Antibody Fv variants against a PemK-like protein

Target, a PemK-like protein from Methanoregulaceae: MSRYRKGDVILARIRISERGMAKIRPAVVIATLGEDLLLYPISHTPSWDQASVPLSLNDFIEGGLDILDDSHILTGQAVKISMSEVLGKKGRLSGPAMEILPTLTGP

Starting Fv, with heavy chain (HC) and light chain (LC) each numbered sequentially: VH: QVQLVQSGAEVKKPGASVKVSCKGSGYNFIKHLIHWVRQAPGQRLEWIGEILAEVDGTKYNQKFKGRVTLTVDISASTAYMELSSLRSEDTAVYYCARPIDNTPVIIAIWGQGTLVTVSS VL: DVVMTQSPLSLPVTPGEPASISCRSSQSLLDSNGNNYLNWYLQKPGQSPQLLIYGASNRASGVPDRFSGSGSGTDFTLKISRVEAEDVGVYYCMQTYQAPYTFGQGTKVEIK

Folding the sequences together gives this model.
């Protein structure tokens, strides 16, 4: 279980709390749970009534070059997905960027 | 207009390899999955795998484990499927296809198909 | 792997008559949001597959409204309200719930 770890930003097939089929979305890995990942989705269009944290290119220590400046980490919409839904890695957030995110469950 | 154009028909001997190309045009190539599907004569369609150029992400049908490699050439907007250790039962039309929008599985846009014939 | 079973496998029709094709999956294709991961395709002779229906019941762009899909979970149906000569070919259902994605055997629709 070393392919993806806390702090990675990935593309995966994710269904957020809104209705509809799963779509390919970027997300931050918060924890690994056996064959599953706990994620915060990333979006350009955060809801006014849901917690989110701004995300910029400066928050990455690896990759992230095509993340738009108006992106937000949707900290109010944690999702759990199977590892099999991950398409690949886009980058990795810095320690400081990860420290400002809420912790849902500890490792 | 969104198009997928595949390389031409191939004739191969058992044990050889084949590499089929699929050139995408009319869209942002790296942002959409390319699926590969084959159809042997008189048989049902069979999913081979998928690739997303944005992250070089692949997923394979385990039936082809170790024999199939999916790659992309981003600068040429071209996906490739290479099948090794060919057998006569690999004779089929090979299709590339992509989904609409950013959906992973609503596969709507298909290449014209590439006939691969494996014979002694 | 999810097994997809179609019936009938051969369906001779008279133009203007309705047609109905059944597709059954070995496990549910329904997600927790109520979406069914089931597509229908038509492969006309000598052509690539064309998408008719996605999500069990949604017509793809440009598909005539004589085509309709229904069903949920494990049992799905494609209906053609009035078959036209251009509708001949092989119809496939495809599950997209989990990889490897799998197709039914096909239903060959032909004019009798």

All structures and outcomes here come from computation, and none has been measured experimentally.

Variant 1. Under HC Glu50→Thr, the interface with the target is predicted to become weaker. In the incumbent, the best design so far, this CDR-H2 glutamate forms a salt bridge with target Arg13. The variant has no reliable bound structure, but threonine is shorter and uncharged, so loss of the charge pair is the likely cost.

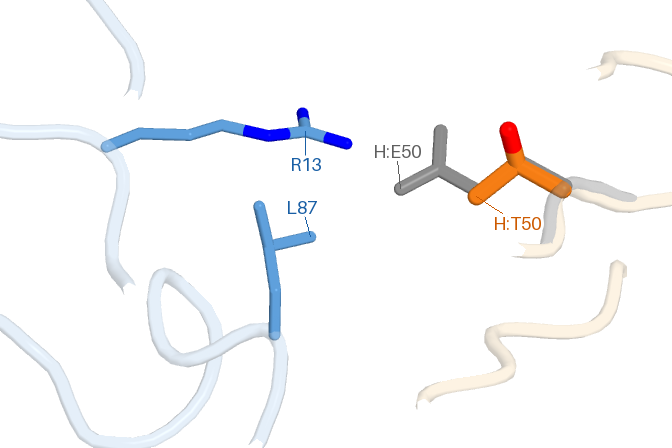
HC Glu50→Thr overlaid on the incumbent's pose near target Arg13 and Leu87, with the old side chain gray, the new one orange and target residues blue. The close-ups each come from a single predicted structure, whose polar contacts are dashed; the discussion ignores those that don't recur across predictions.

Variant 2. The binder is changed by LC Tyr37→Trp, and predicted binding suffers. This CDR-L1 tyrosine lies against target Met21 and hydrogen-bonds to target Arg15 and the backbone of target Ala22. The variant cannot be placed with confidence. Tryptophan lacks the hydroxyl, and its larger ring probably fits this spot poorly.

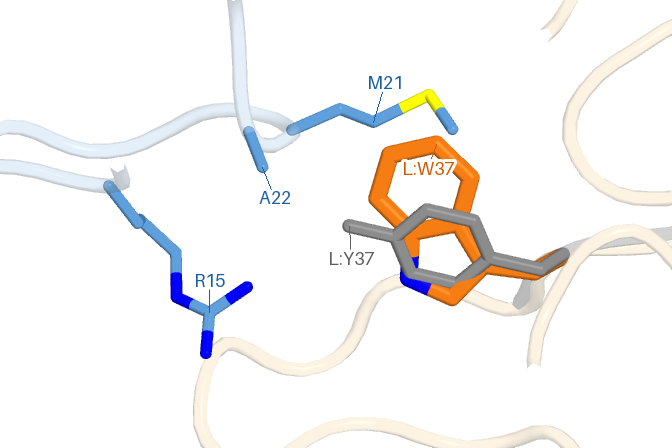
LC Tyr37→Trp overlaid on the incumbent's pose, with target Arg15, Met21 and Ala22.

Variant 3. HC Glu54→Tyr impairs modelled binding to the target. The CDR-H2 glutamate rests on target Leu11 and forms a salt bridge with target Lys90, though it also sits near the like charge of target Asp66. Where tyrosine would lie is uncertain. It removes both attraction and repulsion, and the attraction may matter more.

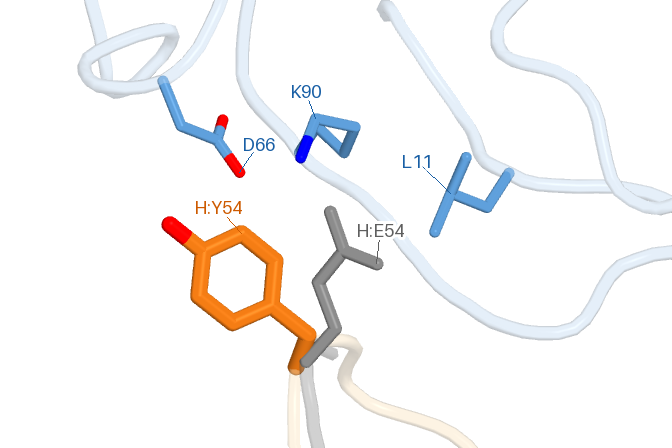
HC Glu54→Tyr overlaid on the incumbent's pose, with target Leu11, Asp66 and Lys90.

Variant 4. The HC Val55→Tyr variant is predicted to lose affinity for the target. This CDR-H2 valine nestles against Leu11, Leu87 and Gly88 on the target's strands. No dependable pose emerges with tyrosine, whose long aromatic side chain is plausibly too large for a patch that accommodates valine.

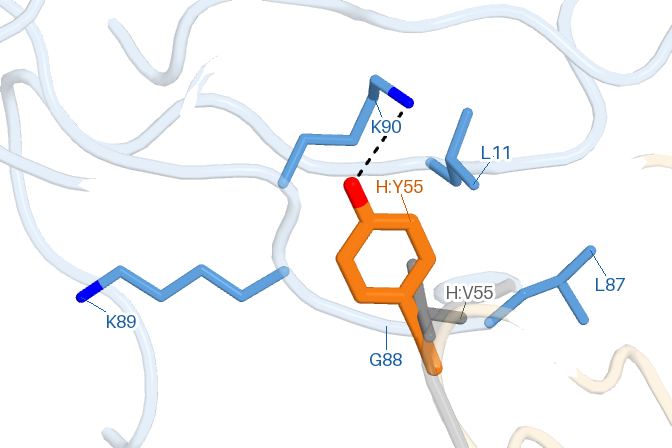
HC Val55→Tyr with target Leu11, Leu87, Gly88 and Lys90.

Variant 5. With HC Asn102→Gly, the binder is expected to bind less tightly. The CDR-H3 asparagine leans on target Lys23, and its backbone hydrogen-bonds to that of target Ile24. The variant's placement is unresolved. Glycine could in principle keep a backbone bond, so lost side-chain packing or a floppier loop is the more likely cause.

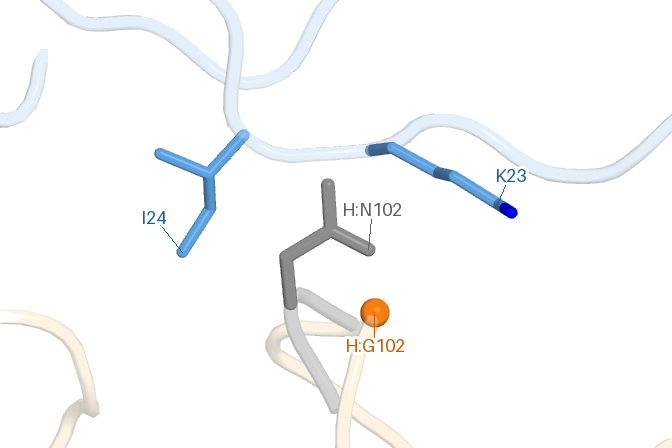
HC Asn102→Gly overlaid on the incumbent's pose, with target Lys23 and Ile24.

Variant 6. What is modelled here is HC Glu54→Met, and it appears to impair binding. Methionine might preserve the glutamate's contact with target Leu11, but it cannot form the salt bridge with target Lys90. There is no trustworthy structure to check, though a loss with a flexible neutral residue as well as an aromatic one points toward charge.

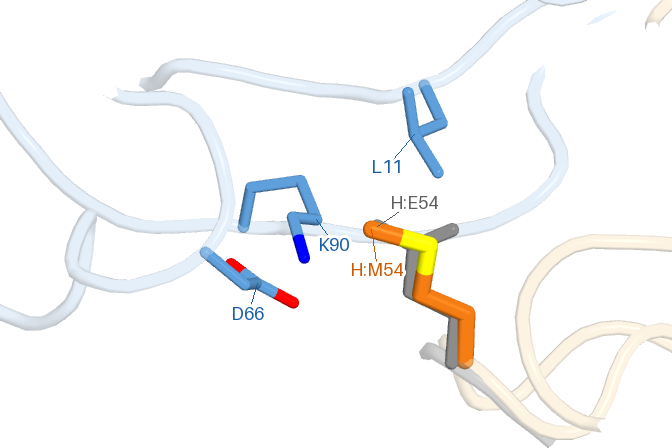
HC Glu54→Met with target Leu11, Asp66 and Lys90.

Variant 7. Under HC Leu33→Arg, the computed interface becomes weaker. The CDR-H1 leucine makes a hydrophobic contact with target Ile24, whereas the variant finds no well-defined position. Arginine presumably brings a long, charged side chain to a nonpolar surface that cannot compensate it for shedding water.

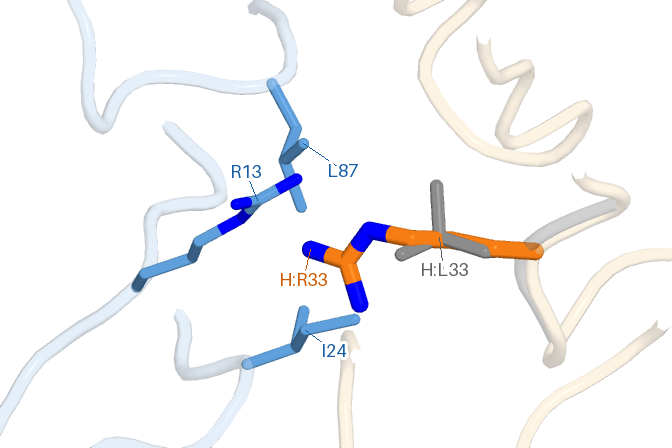
HC Leu33→Arg overlaid on the incumbent's pose, with target Arg13, Ile24 and Leu87.

Variant 8. The replacement is LC Asn33→Gly, and it has essentially no net effect on predicted binding. The CDR-L1 asparagine sits against target Arg15, while glycine only grazes target Arg15 and Glu18. Neighbouring LC Ser32 gains a hydrogen bond to that arginine, which may offset the lost packing. The incumbent keeps its asparagine.

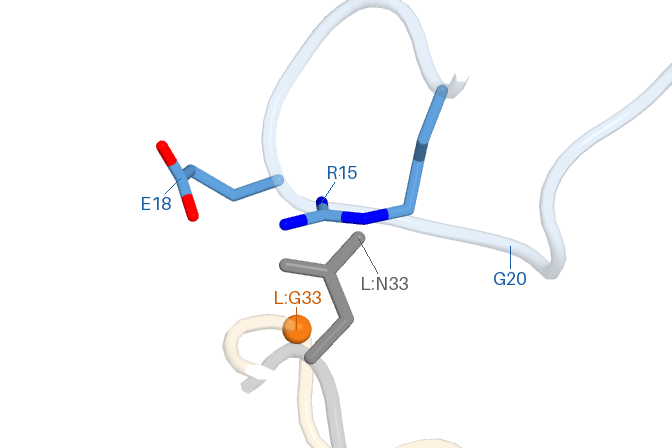
LC Asn33→Gly with target Arg15, Glu18 and Gly20.

Variant 9. HC Glu54→Arg reduces predicted binding to the target. Reversing the charge could favor pairing with target Asp66, but it would turn the salt bridge with target Lys90 into a repulsion. The new contacts cannot be assigned reliably. Together with tyrosine and methionine, this result suggests that the pairing with the lysine is what makes glutamate useful.

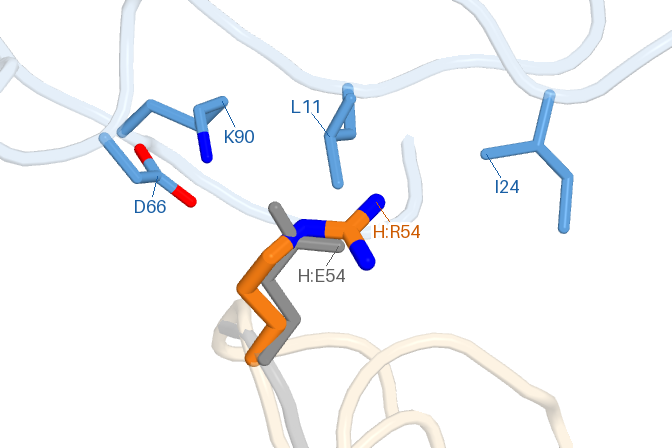
HC Glu54→Arg overlaid on the incumbent's pose, with target Leu11, Asp66 and Lys90.

Variant 10. The LC Tyr101→Thr variant is expected to lose affinity. This CDR-L3 tyrosine hydrogen-bonds to target Arg13, the same residue that HC Glu50 engages. Threonine also carries a hydroxyl but is probably too short to reach, although no convincing pose is available to confirm this.

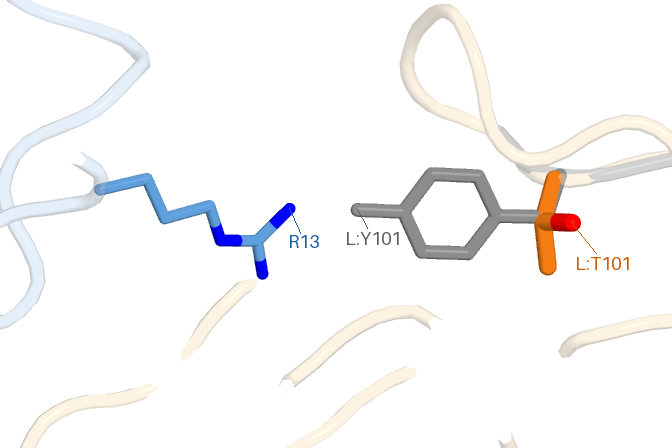
LC Tyr101→Thr overlaid on the incumbent's pose, with target Arg13.

Variant 11. With HC Val55→Phe, the binder is predicted to hold the target less tightly. The valine's fit against target Leu11, Leu87 and Gly88 gives way to an uncertain placement. Since phenylalanine and tyrosine both fare worse, the bulk of the ring is a better explanation than tyrosine's hydroxyl.

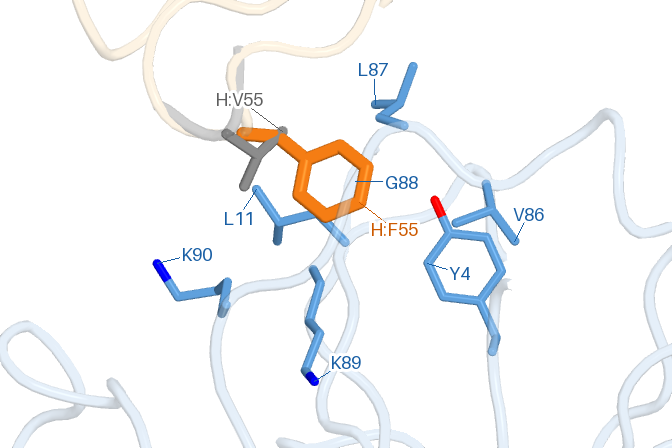
HC Val55→Phe overlaid on the incumbent's pose, with target Tyr4, Leu11, Leu87, Gly88 and Lys90.

Variant 12. The modelled replacement is HC Pro104→Glu, and it appears to weaken binding. This CDR-H3 proline contacts target Arg13 and Ile24. An acid might seem a natural partner for the arginine, yet no credible complex results. That arginine already pairs with HC Glu50, and another long, charged side chain may sit badly beside the target's nonpolar isoleucine.

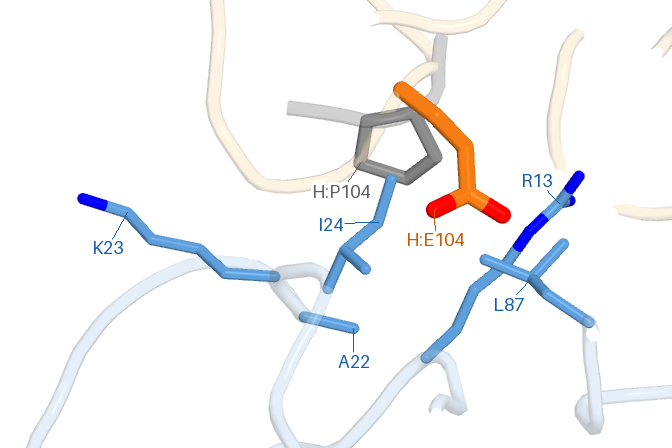
HC Pro104→Glu overlaid on the incumbent's pose, with target Arg13, Ala22, Lys23 and Ile24.

Variant 13. Under HC Pro104→Thr, the interface is predicted to become much stronger. Threonine keeps the proline's packing against target Arg13 and Ile24, adds a hydrogen bond to the arginine, and makes a backbone-to-backbone hydrogen bond with target Ala22. HC Val55 also gains contact with target Lys90. Removing the proline ring frees a backbone NH, but glutamate does that too, so threonine's compact, neutral, hydroxyl-bearing side chain probably matters as well. This variant becomes the incumbent.

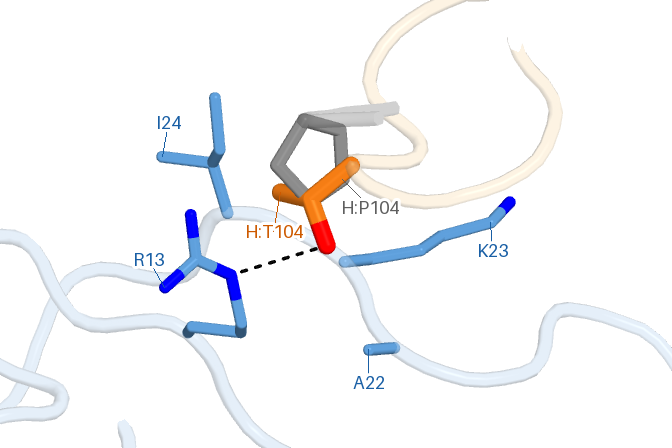
HC Pro104→Thr with target Arg13, Ala22, Lys23 and Ile24.

Variant 14. The binder is changed by LC Ala99→Leu, and predicted binding improves. The CDR-L3 alanine has no consistent target contact, and leucine only brushes target Arg13, so direct contact explains little. Elsewhere, HC Lys59 gains a hydrogen bond to the backbone of target Val86 and no longer sits near the like charge of target Arg13. LC Tyr37 picks up a hydrogen bond to target Arg15, also seen in the starting design. The benefit may therefore be indirect. Leucine is carried forward alongside HC Thr104.

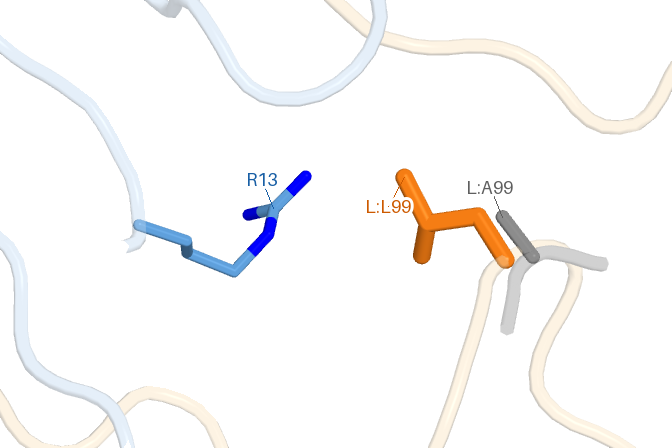
LC Ala99→Leu with target Arg13.

Variant 15. HC Thr103→Asp impairs computed binding to the target. The CDR-H3 threonine rests against target Lys23. Aspartate keeps that contact, adds a salt bridge to the lysine, and forms a backbone-to-backbone hydrogen bond with target Ile24. These contacts do not explain the loss, though the cost of partly burying a charge is one possibility. The incumbent stands.

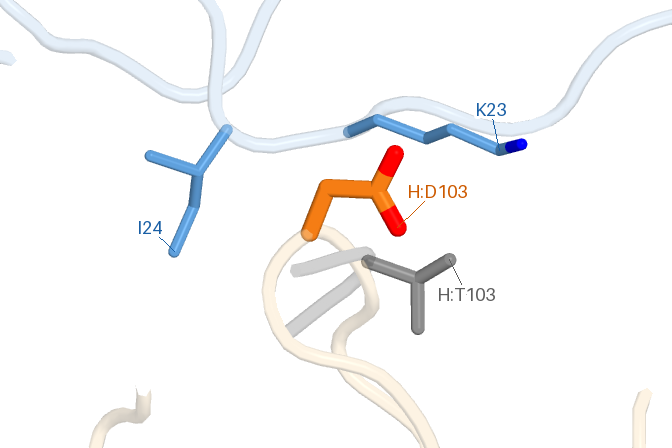
HC Thr103→Asp, with the incumbent overlaid on the variant's pose beside target Lys23 and Ile24.

Variant 16. The HC Thr103→Ser variant is predicted to gain affinity. Where threonine touches target Lys23, serine lies against target Gly20 and hydrogen-bonds to its backbone. HC Thr104 gains packing and hydrogen bonding with target Ala22, including the backbone pairing also seen in variant 13. In exchange, HC Asn102 loses its backbone bond with target Ile24, LC Asp31 its salt bridge with target Arg15, and LC Asn35 its bond to the backbone of target Gly20. Dropping the methyl group plausibly lets CDR-H3 settle better along this stretch of the target. The variant becomes the incumbent.

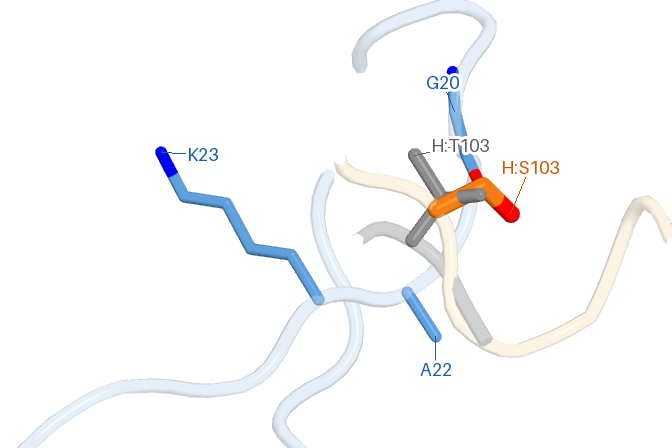
HC Thr103→Ser with target Gly20, Ala22 and Lys23.

Variant 17. With LC Asn35→Gln, the binder is expected to bind less tightly. In the incumbent, this CDR-L1 asparagine hydrogen-bonds to the backbone of target Ile16 and touches target Met21. Glutamine contacts target Gly20 and Met21 but lacks that bond. The bonds that HC Asn102 and LC Asp31 lost in variant 16 return, and LC Tyr37 hydrogen-bonds to target Arg15. However, HC Ser103 and HC Thr104 lose their hydrogen bonds to target Gly20 and Ala22, suggesting that the longer side chain disturbs a more valuable CDR-H3 arrangement. Asparagine stays.

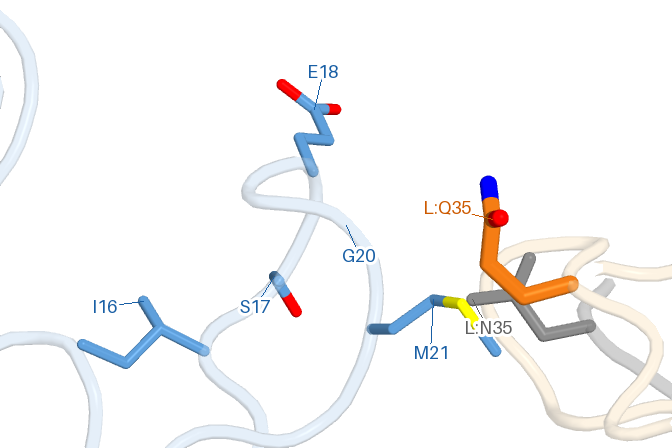
LC Asn35→Gln with target Ile16, Ser17, Glu18, Gly20 and Met21.

The best design overall carries HC Thr103→Ser, HC Pro104→Thr and LC Ala99→Leu. It ranks far above the start, and its interface is predicted with confidence.

Its sequence: VH: QVQLVQSGAEVKKPGASVKVSCKGSGYNFIKHLIHWVRQAPGQRLEWIGEILAEVDGTKYNQKFKGRVTLTVDISASTAYMELSSLRSEDTAVYYCARPIDNSTVIIAIWGQGTLVTVSS VL: DVVMTQSPLSLPVTPGEPASISCRSSQSLLDSNGNNYLNWYLQKPGQSPQLLIYGASNRASGVPDRFSGSGSGTDFTLKISRVEAEDVGVYYCMQTYQLPYTFGQGTKVEIK

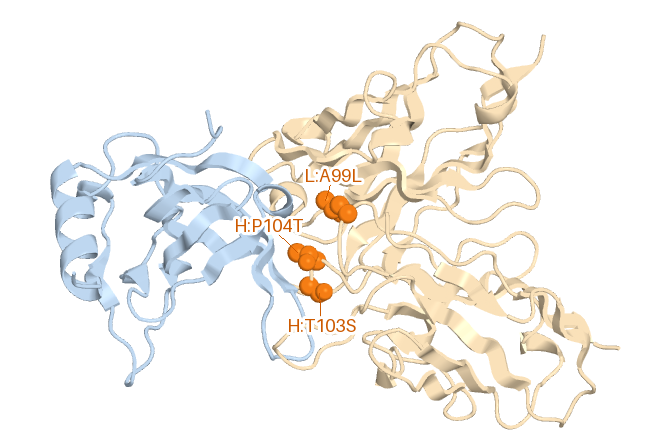
The whole final complex, with the target pale blue, the binder pale orange and the side chains that differ from the start as orange spheres.

The predictions favor a binder that follows the target's backbone from Gly20 to Ile24 with small, neutral hydroxyl residues: serine at HC 103 and, above all, threonine at HC 104. Beside them, HC Val105 and HC Ile106 cover target Met21. Glutamates are preferred at HC 50 and HC 54, opposite target Arg13 and Lys90. The target's hydrophobic patch of Leu11, Ile24 and Leu87 is met by aliphatic HC Leu33, Leu52 and Val55, while HC Lys59 bonds to the target backbone nearby. On the light chain, the predictions favor LC Asn35 and Tyr37 around target Met21, tyrosine over threonine at LC 101, and leucine over alanine at LC 99. LC 33 tolerates glycine.

The predictions disfavor aromatic rings at HC 55, arginine at HC 33, glycine at HC 102, and the larger glutamine at LC 35 or tryptophan at LC 37. They also disfavor acids at HC 103 and HC 104: although the target site is rich in basic residues, a close fit to its backbone appears to count for more there than an added salt bridge.